Biochemist: A tryptophan on one of the target's strands marks this site, with a helix nearby. The target is a HicB family protein from Synergistota: MEKEYVYPAVLAFGYDEGRLWAANFVGLSGCWVEGEDREDVIKRAPEVLKEYLKCCIEAEWPIPGPPKADDLEAADVGEVIIVKCRI

The starting nanobody, numbered sequentially rather than by an antibody scheme, is: QVQLQESGGGLVQAGGSLRLSCAASGNIYSLYMVGWYRQAPGKEREFVAAIFPGGVTMYADSVKGRFTISRDNAKNTVYLQMNSLKPEDTAVYYCASLSDGYWGQGTQVTVSS

Here is the predicted structure of the unmutated complex.
């Protein structure tokens, strides 16, 4: 039985000084995706989230709940996008 | 094209150590999210360890404290250091690029009592 996971990510440009776009799943340590093209980063984000969460499950690592939108807005230097995946 | 090559397997006595390597040729992102898996005869393949961006690592409980996954970006290689090996660690070990779904061909690890 599949479960849907929905997490916000902060999408921003200028990461790594290599002029990369990145979608950073704040609160999910190590879960981010970057690339030269904004739309490509957005397109790849669901699969990155999915593979990250699958590893959390395999490792029996607790999965943090998604952060609140207000907290991201307060700390944010970029656009917030909503990313979904099913496992 | 992404090509993954495992090496470092072999025969070792219980309590010994081995270091497995997973080298990628070509795309540097192929080692961005890497998992190690293993399959013993007659059993399903199981998760061993994974490494993610920023050096974040995850381990199966059966290997925690004994195995260490690491990445050397200069060599475009991911390592699995296996210490305190037990006979139940005997398996074929595979590395996989998690973002691409590509797998290496596997390297045999045999731990004798």
């Amino acid at each position: 039985m599949e479960k849907e996971y929905v997490y916000p990510a902060v999408l921003a440009f200028g990461y790594d000084e290599g002029r990369l776009w990145a979608a950073n799943f704040v609160g999910l340590s190590g879960c981010w995706v970057e690339g030269e093209d904004r739309e490509d980063v957005i397109k790849r984000a669901p699969e990155v989230l999915k593979e990250y969460l699958k590893c959390c499950i395999e490792a029996e690592w607790p999965i943090p709940g998604p952060p609140k939108a207000d907290d991201l807005e307060a700390a944010d230097v970029g656009e917030v996008i909503i990313v979904k995946c099913r496992i | 094209q992404v090509q993954l090559q495992e090496s470092g397997g072999g025969l070792v006595q219980a309590g010994g150590s081995l270091r497995l390597s997973c080298a990628a040729s070509g795309n540097i992102y192929s080692l961005y999210m890497v998992g190690w898996y293993r399959q013993a005869p007659g059993k399903e393949r199981e998760f061993v360890a994974a490494i993610f961006p920023g050096g974040v690592t995850m381990y199966a409980d059966s290997v925690k404290g004994r195995f260490t996954i690491s990445r050397d970006n200069a060599k475009n290689t991911v390592y699995l250091q296996m210490n305190s090996l037990k006979p139940e660690d005997t398996a074929v070990y595979y590395c996989a690029s998690l973002s691409d779904g590509y797998w290496g061909q596997g390297t045999q690890v045999t731990v004798s009592s």

Structural biologist: Every structure and outcome here is inferred from computed predictions, not measured.

Biochemist: In the binder's CDR1, Leu31 has no steady contact, while Tyr32 hydrogen-bonds to target Trp32 and lies against Glu34. Do L31I and Y32H preserve, improve or reduce binding?

Structural biologist: Predicted binding improves greatly, making this mutant the incumbent. Ile31 stays unengaged, His32 hydrogen-bonds to target Glu34, and binder Tyr29 gains target Leu20, Glu34 and Gly35. The smaller ring may let the loop settle, but neither change can be credited alone.

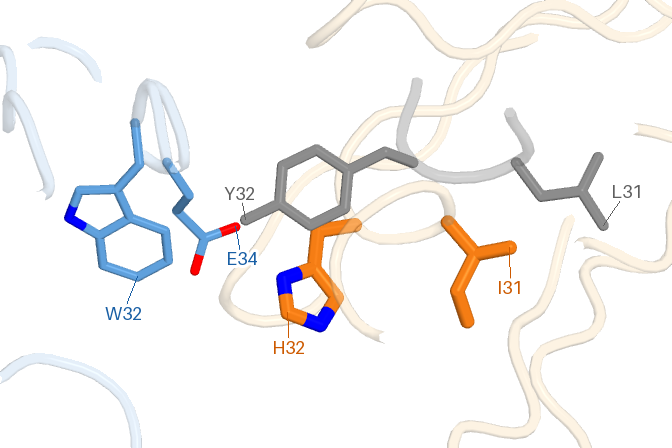
L31I and Y32H near target Trp32 and Glu34, with old side chains gray, new ones orange and target residues blue. The close-ups each come from a single predicted structure, whose polar contacts are dashed; a bond that most other predictions lack is treated as absent in the text.

Biochemist: Met58, in CDR2, nestles among target Tyr52, Cys55, Cys56, Ala59 and Trp61. Is binding preserved with M58Q?

Structural biologist: No, predicted binding falls sharply, with no reliable pose. A polar amide probably suits this hydrophobic patch poorly.

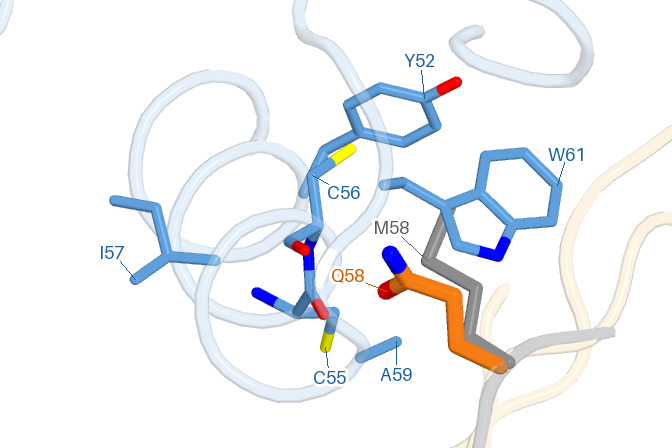
M58Q overlaid on the earlier pose, near target Tyr52, Cys55 and Trp61.

Biochemist: Ser99, in CDR3, makes a backbone hydrogen bond to target Arg44. Does S99D weaken the hold?

Structural biologist: Yes, the modelled hold is far weaker. Asp99 only grazes target Val48, and binder Tyr29 loses target Glu34 and Gly35. Rather than pairing with the arginine, the acid seems to unsettle the loop.

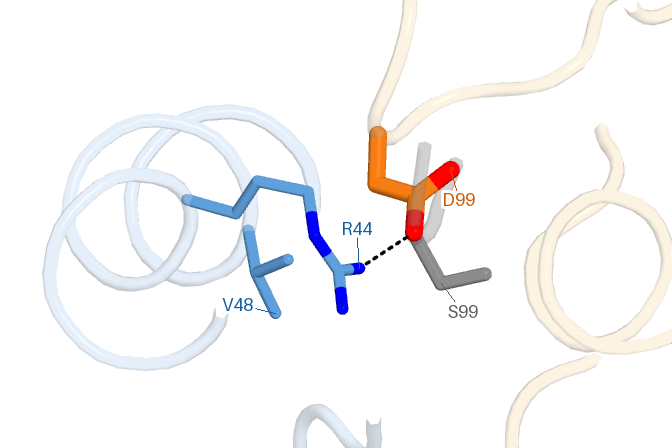
S99D near target Arg44 and Val48.

Biochemist: CDR1's Ile28 brushes target Asp16, and CDR3's Leu98 brushes Val48, Glu51 and Cys55. What happens with I28L and L98N?

Structural biologist: Predicted binding decreases steeply. Leu28 has no steady partner, Asn98 rests on target Glu51, and the pose shifts, breaking binder His32's hydrogen bond. Either change could be responsible.

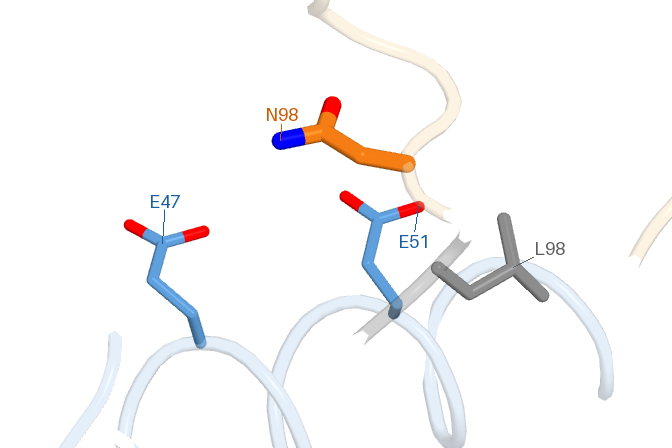
L98N near target Glu47 and Glu51, with the old binder overlaid on the new pose.

Biochemist: At those same CDR3 positions, would L98Y with S99D beat the incumbent?

Structural biologist: Probably not; it is predicted to fall far short. Tyr98 skims target Glu51, while Asp99 makes a backbone hydrogen bond to Glu51 and a salt bridge with Lys54. But the binder moves and loses CDR1 contacts with target Glu34, which apparently outweighs those gains.

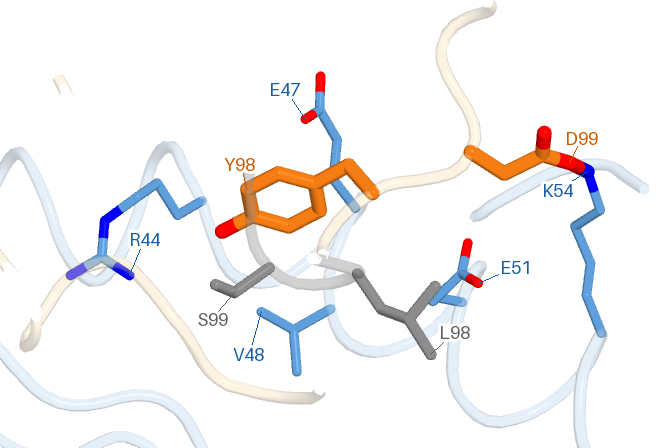
L98Y and S99D near target Arg44, Glu51 and Lys54, with the old binder overlaid on the new pose.

Biochemist: Pro53, in CDR2, sits against target Gly30 and Trp32. How does binding shift, if at all, with P53Y?

Structural biologist: It shifts upward in the prediction, giving a new incumbent. Tyr53 keeps both contacts, reaches target Glu34 and forms a backbone-to-backbone hydrogen bond with Gly30. Binder Met33 also gains target Cys31 and Tyr52. Proline lacks a backbone NH, so supplying one may help.

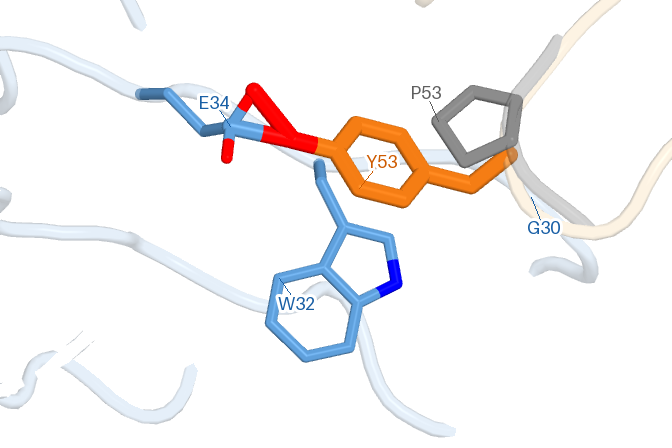
P53Y near target Gly30, Trp32 and Glu34.

Biochemist: CDR2's Phe52 lies against target Gly30, Tyr52 and Cys55, and binder Leu98 now rests on target Glu51. What do F52G and L98F do to binding?

Structural biologist: Predicted binding is greatly reduced, and no dependable pose emerges. Removing the ring at binder position 52 probably leaves a cavity, though Phe98 may contribute.

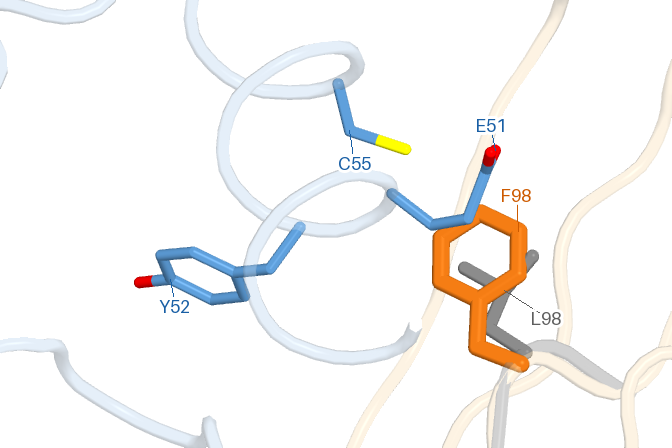
L98F overlaid on the earlier pose, near target Glu51, Tyr52 and Cys55.

Biochemist: CDR2's Val56 touches target Ser29 and Trp61. Does binding survive F52W with V56I?

Structural biologist: It is predicted to drop heavily, with the placement uncertain. Both side chains grow, so crowding is plausible.

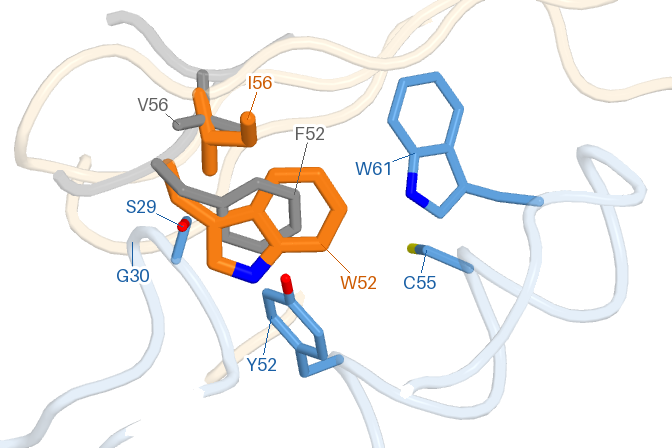
F52W and V56I near target Ser29, Gly30, Tyr52 and Trp61.

Biochemist: Binder Tyr53 covers target Gly30, Trp32 and Glu34. Does Y53V loosen the hold?

Structural biologist: No, the computed hold is about the same, and Tyr53 stays. Valine loses target Glu34 but keeps Trp32 and the Gly30 backbone bond, suggesting that this bond matters more than the ring.

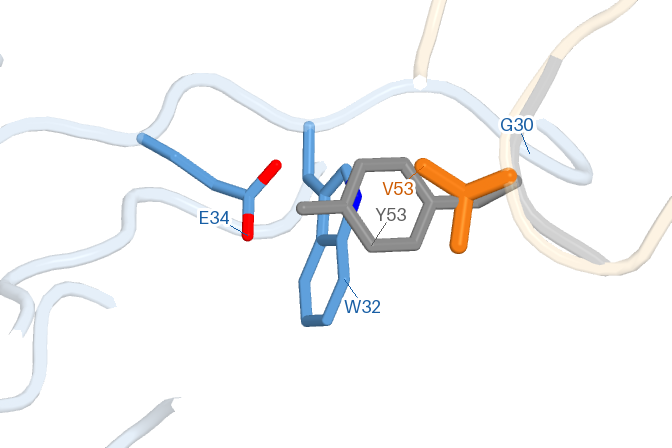
Y53V near target Gly30, Trp32 and Glu34.

Biochemist: Back at binder Met58, in its hydrophobic patch, what happens with M58Y?

Structural biologist: Expected binding decreases drastically, without a trustworthy pose. Taken with glutamine, this suggests the patch wants something both nonpolar and flexible.

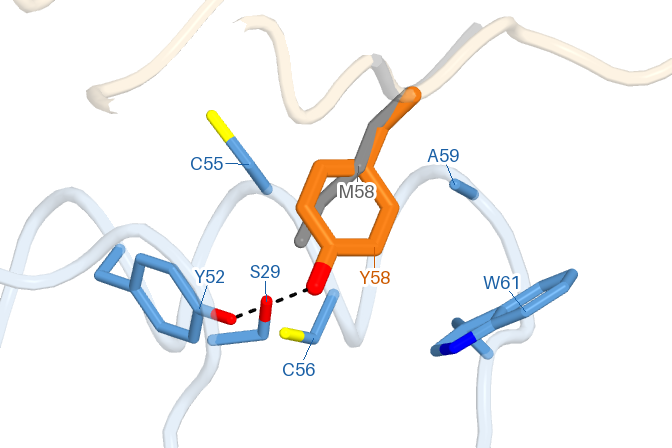
M58Y near target Tyr52, Cys55, Cys56 and Trp61.

Biochemist: Would F52M with L98S, replacing the residues against target Tyr52 and Glu51, beat the incumbent?

Structural biologist: Probably not; it is predicted to trail badly, with no settled pose. Methionine may be a poor substitute for a flat ring, but Ser98 clouds the attribution.

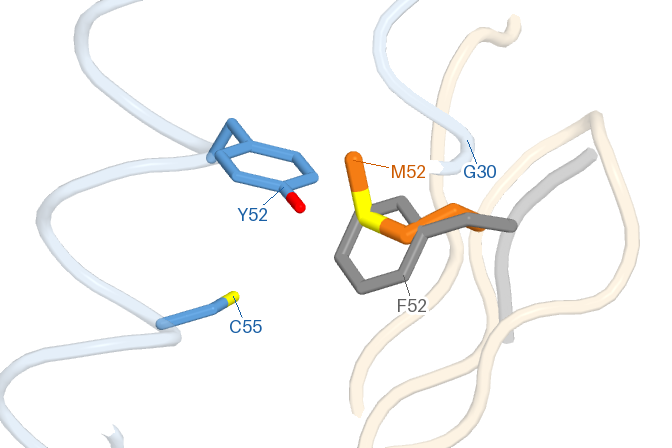
F52M near target Gly30, Tyr52 and Cys55.

Biochemist: How does binding shift with F52L and V56P, at the positions facing target Tyr52 and Trp61?

Structural biologist: Far downward in the prediction, and the pose is unclear. Leucine may underfill the space, or proline may distort CDR2.

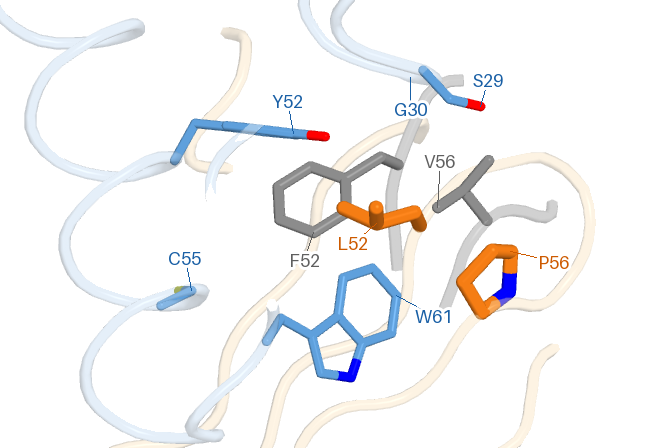
F52L and V56P near target Ser29, Gly30, Tyr52 and Trp61.

Biochemist: CDR2's Ala50 just reaches target Cys55, and Val56 leans on target Trp61. How does binding fare with A50M and V56R?

Structural biologist: Predicted binding is much reduced, with no convincing placement. Both changes add bulk, and one adds charge, where room is probably limited.

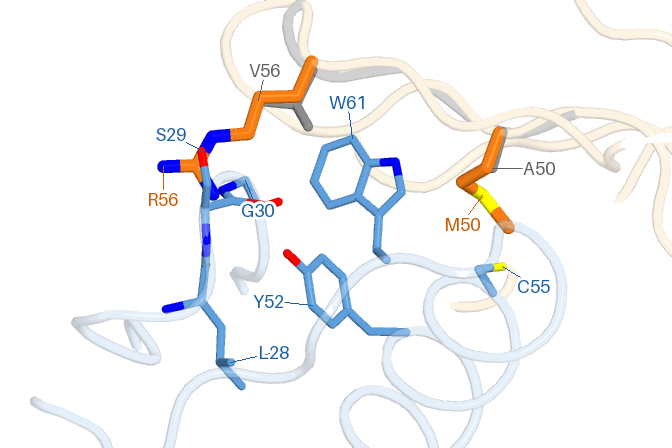
A50M and V56R overlaid on the earlier pose, near target Ser29, Cys55 and Trp61.

Biochemist: CDR2's Thr57 lightly touches target Trp61. Is binding preserved with F52Q and T57Y?

Structural biologist: No, modelled binding plunges and the pose is unresolved. A polar residue at binder position 52 probably packs poorly, although Tyr57 isn't tested alone.

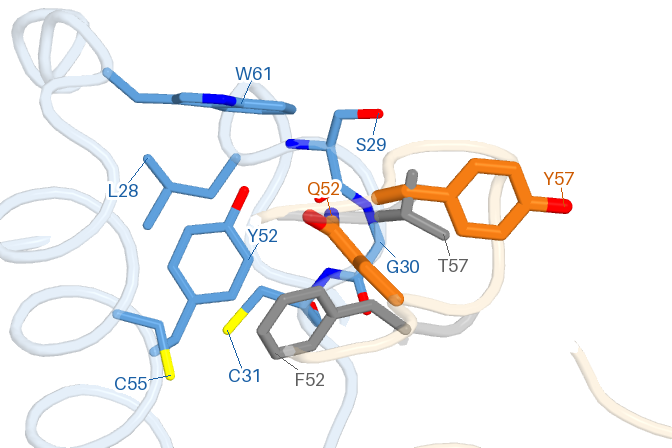
F52Q and T57Y overlaid on the earlier pose, near target Tyr52, Cys55 and Trp61.

Biochemist: CDR1's Tyr29 lies across target Leu20, Glu34 and Gly35. Does Y29F weaken the hold?

Structural biologist: Yes, the predicted hold is far weaker. Phe29 touches the same residues, so the contacts don't explain it.

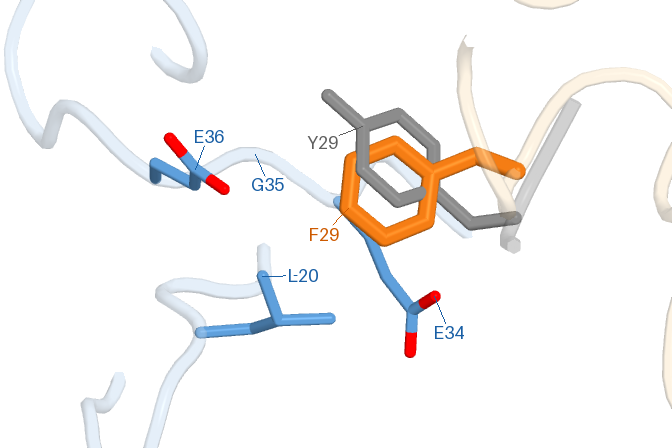
Y29F near target Leu20, Glu34 and Gly35.

Biochemist: What happens if that tyrosine changes through Y29R instead?

Structural biologist: Predicted binding decreases, though less severely. Arg29 keeps target Leu20 and Glu34 and forms a salt bridge with Asp16, but binder His32 and Ser99 lose their hydrogen bonds. Both substitutions remove a polar tyrosine hydroxyl, which might matter.

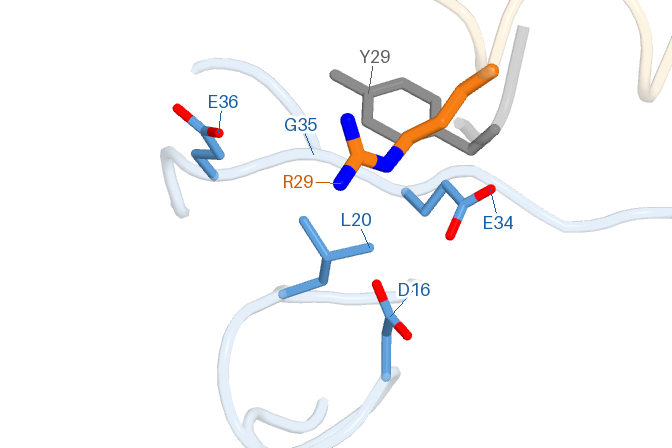
Y29R near target Asp16, Leu20 and Glu34.

Biochemist: CDR2's Tyr59 grazes target Ala59, and Leu98 rests on target Glu51. Would Y59G with L98N beat the incumbent?

Structural biologist: Probably not; it is predicted to fall far behind. Both new residues make only glancing contact. The pose shifts, binder Ser99 bonds to target Glu51, and binder Tyr29 loses its packing. Both Asn98 mutants move, which casts suspicion on that change without isolating it.

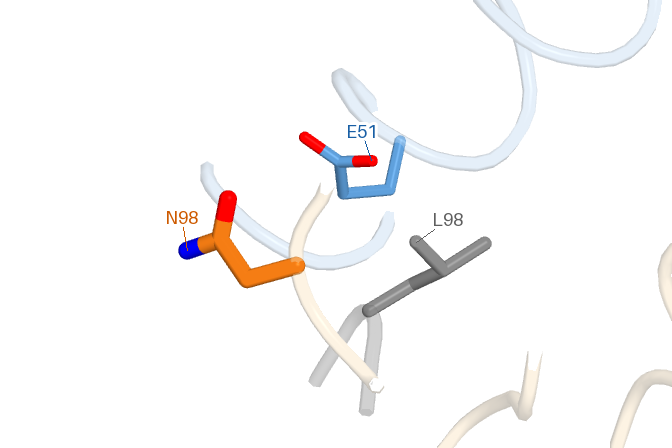
L98N near target Glu51, with the old binder overlaid on the new pose.

Biochemist: Which design comes out best?

Structural biologist: The one carrying L31I, Y32H and P53Y, with a confidently modelled interface and predicted binding far above the start: QVQLQESGGGLVQAGGSLRLSCAASGNIYSIHMVGWYRQAPGKEREFVAAIFYGGVTMYADSVKGRFTISRDNAKNTVYLQMNSLKPEDTAVYYCASLSDGYWGQGTQVTVSS

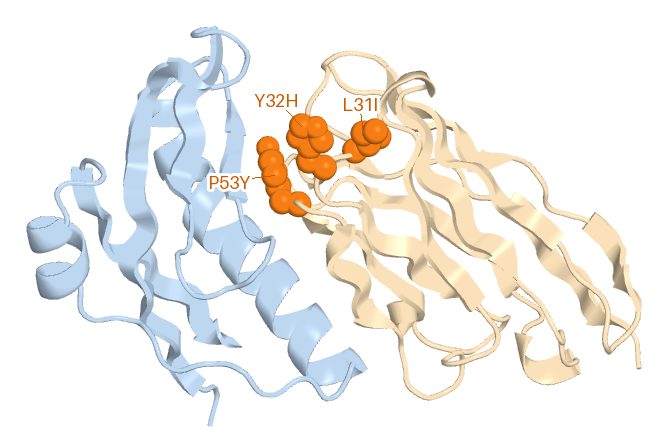
The final complex, with the target pale blue, the binder pale orange and changed side chains as orange spheres.

Biochemist: So what does this target want from a binder?

Structural biologist: The predictions favor a snug hydrophobic CDR2, with Phe52, a compact Val56 and a flexible Met58 covering target Tyr52, Cys55 and Trp61, supported by binder Met33 and Phe47. Binder position 53 takes tyrosine or valine, both bonding to target Gly30 through the backbone. In CDR1, they favor Tyr29 on target Leu20 and His32 bonded to target Glu34. In CDR3, they favor keeping Leu98, with Ser99 and Asp100 engaging target Arg44.

They disfavor a polar or bulky residue at binder position 58, aspartate at 99, and salt bridges gained at the cost of existing contacts. Replacing Phe52, Val56 or Leu98 also looks risky, though that evidence comes only from paired changes.